# Substitutions at the interface between a minibinder and RusA

The target was the crossover junction endodeoxyribonuclease RusA.

Target sequence: MQIKFFMPMIPPTVTHQEHKVMVRKGKPYFYEPAELKAARSKLLTSVGKHNPEVPLKGPIRLVTKWIWEKDGQGFEYKTTKPDTDNLIKLLKDCMTKVGFWEDDAQVASEITEKFYGDIPGIFVQVETL

Starting minibinder: QTAEEAVKLLVRAFGSPAFIKDLLFSDRENTIISFADEDGEIIRLLREARAMTEEEFDEAVRRAQ

A model of the two together, with the target as the first chain:
């Protein structure tokens, strides 16, 4: 079983690793930025359009390609933040919530790539092994 | 736009014929290629390009290069 889709959007530039700290009266307070909440909500809505009718069973390979818009021509690797591990954790949280699988631990193989290109978006390939 | 013109635009935009081919076609059985019904030009181009056979796509890519 394999599902492929492309989500046209500007990929998130913030991830859960970017929780902000507010200091009041010398004490730190940790909170999730509004930007991250908005990014999570947008991803949740978008992946929810592609979920299978029944959660996928067994081991899963997840291949994702994340494309940010940049001036210039051609498709090239992006070597700046956000980090690939942070991006995929956010996406897997959303995909779990909308029912692609019962537990993201089922993802036994994952490949995450970051690119610049003219068409911003996120390519997702989910396959049962 | 014709399917061939859609392929030309997609190859220019993504810069990788292999990436687009991976998105549009599969040699695996039980593959779902899902399109959200949105007003996006890129989704429309992808739908048009998918109307081609894989062989027609490969030919269109050769002509676009």

Every structure and binding outcome here was computed rather than measured.

## Helix 1 and the paired strands

We begin with A13L, which was computed to be strongly negative for binding against the running best, then the starting design. A13, in binder helix 1, had rested against target I119 and shared a backbone hydrogen bond with target D118. With leucine, the binder could not be placed reliably. Backbones that close probably left little room for a larger side chain.

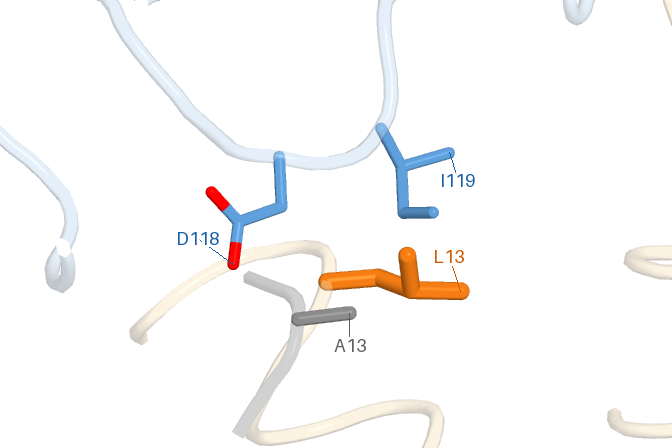
A13L laid onto the earlier pose, with the old side chain gray, the new one orange, and target D118 and I119 blue. Here and below, any dashes link polar atoms that lie close in one sampled model; only those that persist from model to model count as bonds in the text.

For the S34Y candidate, the predicted result was a large loss of binding. S34, on the binder's strand, had paired backbones with target K4 while touching and hydrogen bonding to target H50. No dependable complex emerged with tyrosine, whose ring may have been too bulky to put its hydroxyl where serine's had been.

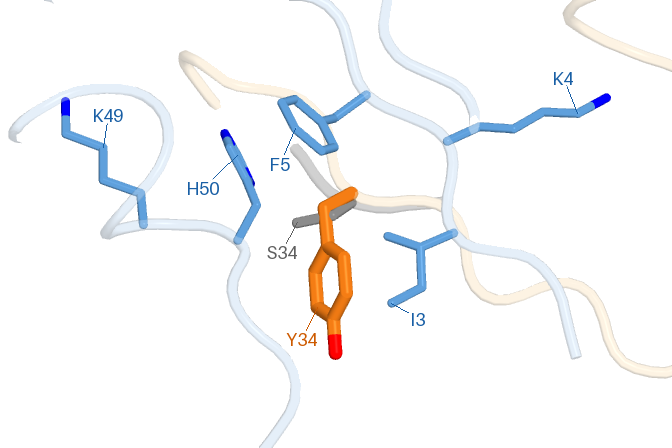
S34Y with target I3, K4, F5, K49 and H50.

The binder with I33Q was predicted to underperform the running best by a wide margin. This strand residue had only grazed target K4, yet glutamine left the binding mode uncertain. So light a contact hardly explained the loss. Isoleucine favors strands, and it may have supported the binder's own fold.

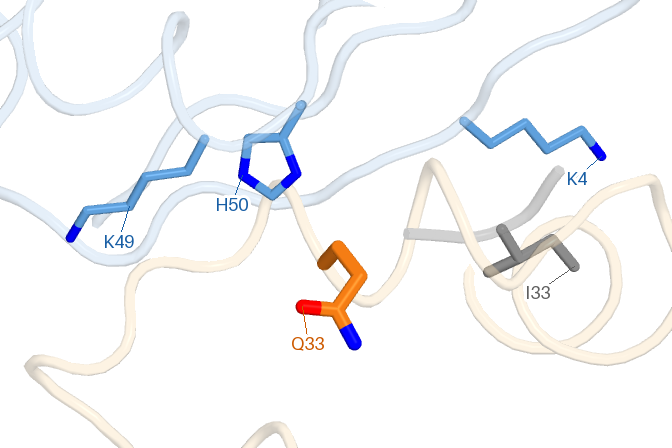
I33Q laid onto the earlier pose, with target K4, K49 and H50.

## Helix 3 and target P8

In terms of predicted binding, I42P was an improvement and became the running best. In binder helix 3, isoleucine had touched target F6 and I119. Proline kept I119 and exchanged F6 for target P8. Nearby, binder E38 settled against target K49, while binder D39 gained a salt bridge to that lysine and contact with target P8. Proline often suits the start of a helix, and here it may have positioned the acidic loop just before it.

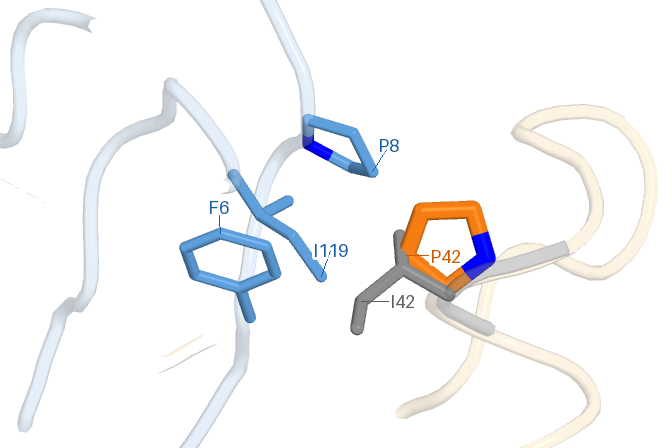
I42P with target F6, P8 and I119.

Next came I43T, and the predicted outcome was a loss of affinity. I43, also in binder helix 3, had lain against target F6 and P8, whereas threonine merely brushed P8. A shorter, more polar side chain presumably covered this nonpolar patch less well.

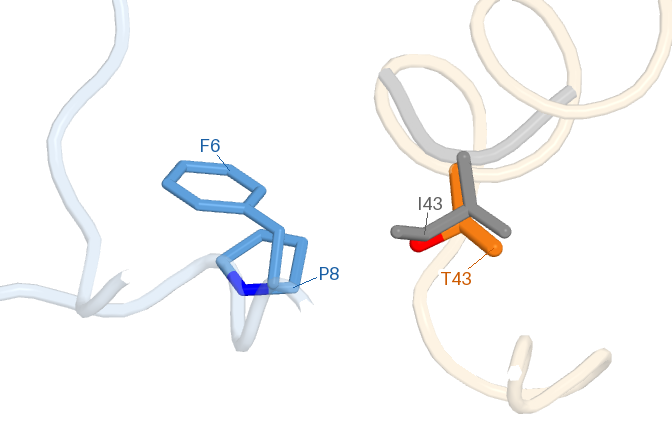
I43T with target F6 and P8.

## Helix 2 and the surfaces around it

Computed against the running best, F19Y was negative for binding. From binder helix 2, phenylalanine had reached target K65, I67, F75 and F123. Tyrosine kept only K65, although binder F14 picked up target F123. The added hydroxyl was probably costly to bury among those hydrophobic side chains.

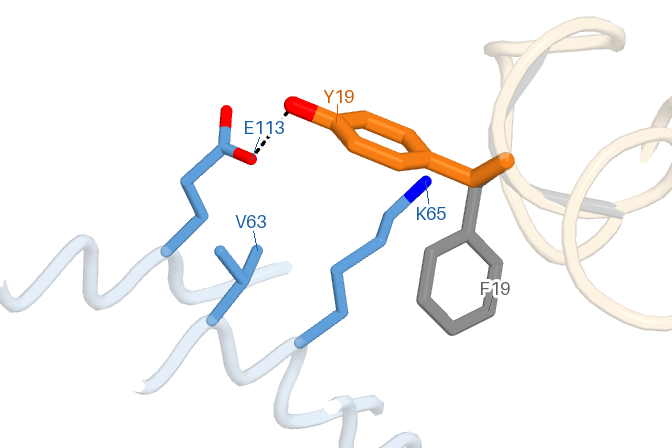
F19Y with the old binder laid onto the new pose, beside target V63, K65 and E113.

Back on the strand, the predicted result for S34D was a large loss of binding. Serine's hydrogen bonds to target K4 and H50 gave way to a complex with no trustworthy arrangement. Aspartate is charged and generally a poor strand former. Together with the tyrosine candidate, this suggested a preference for something small and neutral.

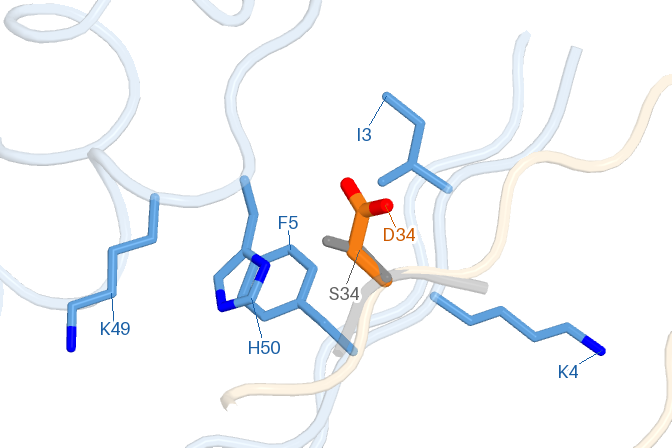
S34D with target I3, K4, F5, K49 and H50.

The binder with G15D was expected to underperform the running best. This loop glycine had skimmed target F75, and aspartate skimmed target G74 instead. Farther away, binder F25, S26 and R28 lost their hydrogen bonds to target K4, Q2 and T128, respectively. Replacing a flexible glycine may have shifted how this version of the binder sat.

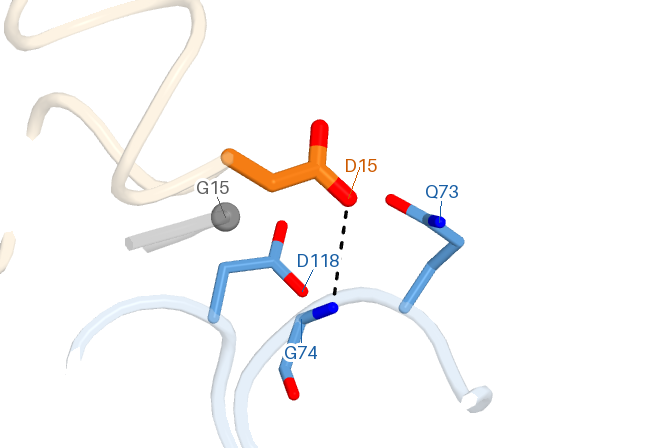
G15D with target Q73, G74 and D118.

In terms of modelled binding, D22Y was a long step backward. D22, in binder helix 2, had made a backbone hydrogen bond to target K4 and a salt bridge with target K65. The candidate found no convincing position on the target. Tyrosine both removed a negative charge near these lysines and added bulk, and either could have mattered.

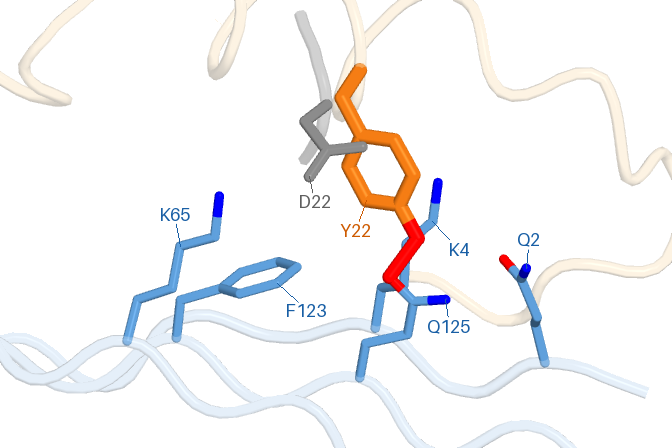
D22Y with target Q2, K4, K65, F123 and Q125.

## The strand and its flanking loops

For R28A, the prediction was essentially no change in affinity, so the running best stayed. This loop arginine had touched target Q2 and E127, formed a salt bridge with E127, and hydrogen bonded to the backbone of target T128. Alanine kept just a faint contact with Q2, and binder I43 lost target F6. The arginine's bonds apparently added little, as is common where water competes for polar groups.

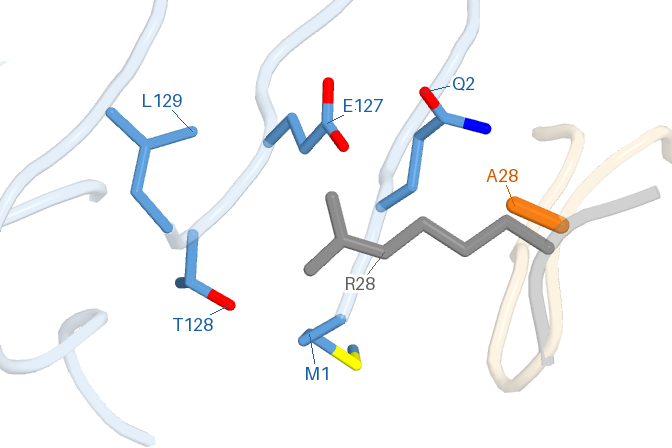
R28A with target M1, Q2, E127, T128 and L129.

At the same position, R28M was computed to be negative for binding. Methionine made no lasting contact with the target, and binder F19, L23 and N30 lost touch with target F75, F5 and M1, respectively. Since alanine had given up the salt bridge without penalty, these wider changes were the likelier cause.

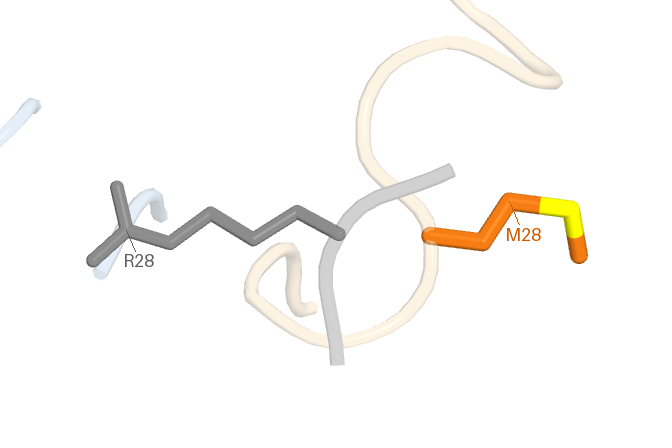
R28M with the old binder laid onto the new pose and no target residue close enough to draw.

When A36W was examined, the result was a large predicted loss of binding. A36, in the loop after the binder's strand, had sat against target K49. With tryptophan, the complex had no well-defined arrangement, which suggested that a space suited to a methyl group could not take an indole ring.

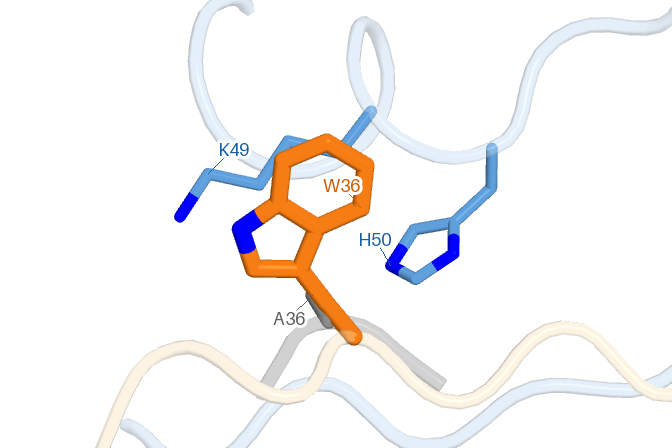
A36W with target K49 and H50.

The binder with T31R was predicted to fall far short of the running best. T31 had leaned on target Q2, between binder residues that paired with the target's backbone. The arginine candidate could not be positioned with any certainty. Exchanging a compact, strand-favoring residue for a long, charged one may have disturbed that pairing.

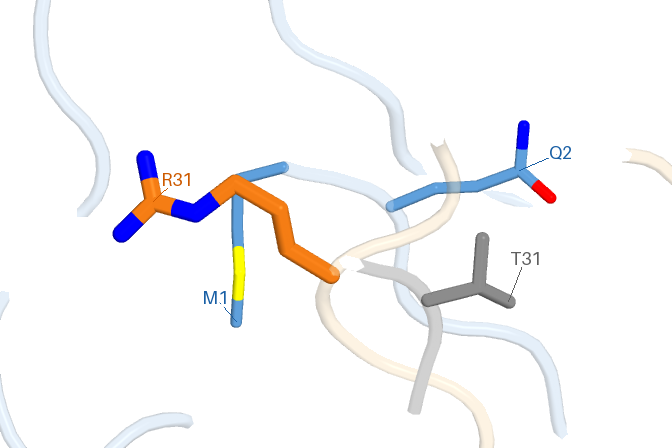
T31R laid onto the earlier pose, with target M1 and Q2.

## Helices 1 and 2 and their loops

In terms of predicted binding, L23F was an improvement, and it joined I42P in the running best. Leucine, in binder helix 2, had contacted target K4, F5 and F123. Phenylalanine kept them all and added a backbone hydrogen bond to K4. Binder F14 gained target F123, and binder P42 gained target F6. In exchange, binder F19 lost target F75, and binder F25 and S26 lost their hydrogen bonds to target K4 and Q2. The larger ring plausibly fitted this aromatic surface well enough to outweigh those losses.

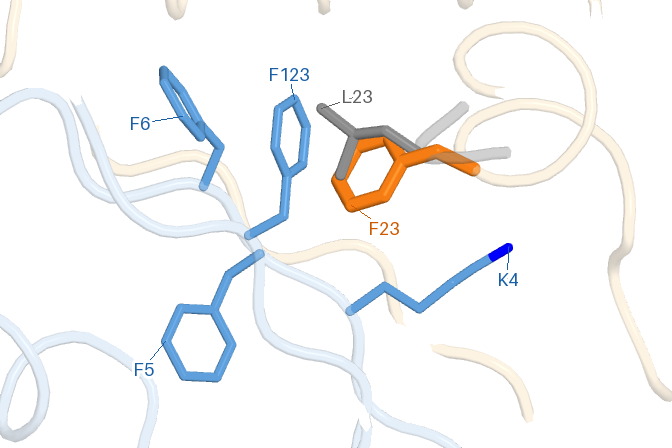
L23F with target K4, F5, F6 and F123.

Then came R12K, with about the same predicted affinity, and it was not carried forward. Arginine in binder helix 1 had formed a salt bridge with target D118, which lysine scarcely reached despite its matching charge. That bridge seemed to contribute little.

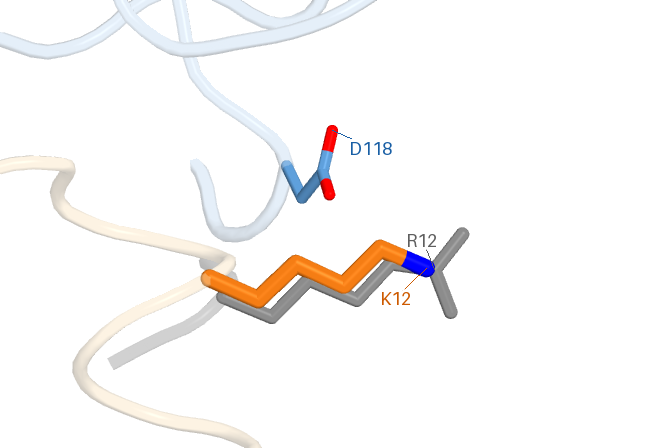
R12K with target D118.

Computed against the running best, S26G was positive for binding and was kept. In the loop after binder helix 2, serine had made glancing contact with target Q2 and K4, and glycine only grazed K4. The contacts did not explain the gain, though glycine's freedom may have eased the turn.

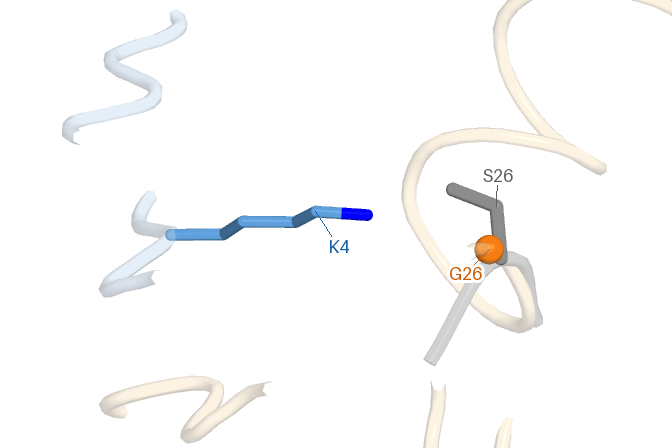
S26G with target K4.

G15D was examined again, now alongside L23F and S26G, and the predicted result was parity with the running best, which stayed as it was. Aspartate made fuller contact with target F75 than glycine had, while binder F14 lost target F6. The hydrogen bonds from binder F25 and S26 had already gone with L23F, so perhaps this substitution had less to disrupt than before.

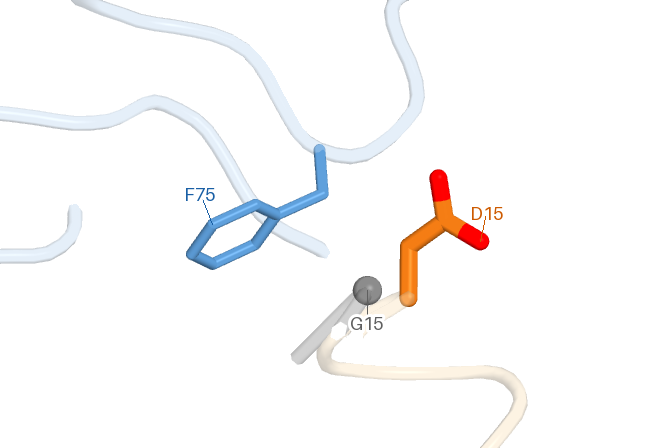
G15D with target F75.

The binder with A13V was predicted to underperform the running best. Valine lay against target D118 and I119 but lacked alanine's backbone hydrogen bond to D118. As with leucine, the extra bulk probably kept the backbones apart.

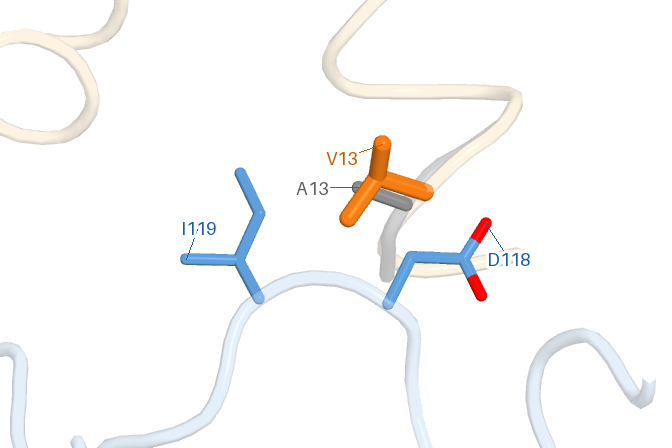
A13V with target D118 and I119.

## The whole interface

The best design overall carried I42P, L23F and S26G. It was predicted to bind far better than the starting design, and its interface was modelled with confidence.

Final sequence: QTAEEAVKLLVRAFGSPAFIKDFLFGDRENTIISFADEDGEPIRLLREARAMTEEEFDEAVRRAQ

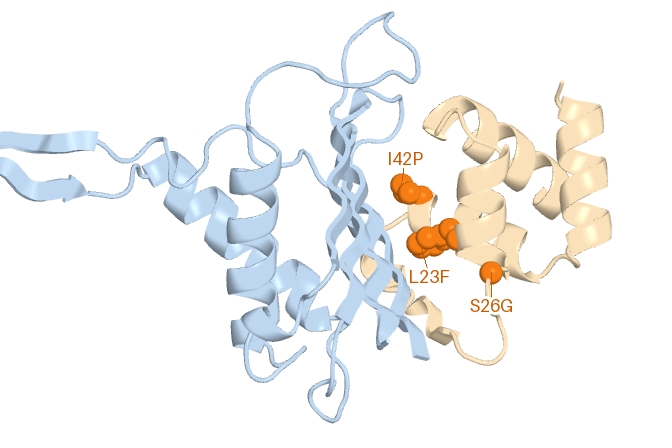
The whole final complex, with the target pale blue, the binder pale orange, and the side chains changed by I42P, L23F and S26G as orange spheres.

So what did this target want from a binder? The predictions favored a strand paired with target Q2 and K4 through the backbones of binder N30, I32 and S34. Along it, they preferred branched, strand-forming residues at binder positions 31 and 33 and a small, neutral serine at 34 beside target H50. Acidic binder residues E38 and D39 met target K49, and aspartate was preferred to tyrosine at binder position 22, near target K4 and K65.

Beside the strand, the predictions favored hydrophobic cover. Phenylalanines at binder positions 14, 19 and 23 together covered target F5, F6, I67 and F123, while binder P42, I43 and L46 lay over the patch formed by target F6, P8 and I119. Alanine suited the close approaches at binder positions 13 and 36, and glycine suited the loop at 26. The salt bridges from binder R12 and R28 each appeared dispensable, though methionine at 28 was disfavored.

What the predictions argued against was added bulk at binder positions 13, 22, 34 and 36, new charge on the strand at 31 or 34, and polar groups in place of the hydrophobic side chains at 19, 33 and 43.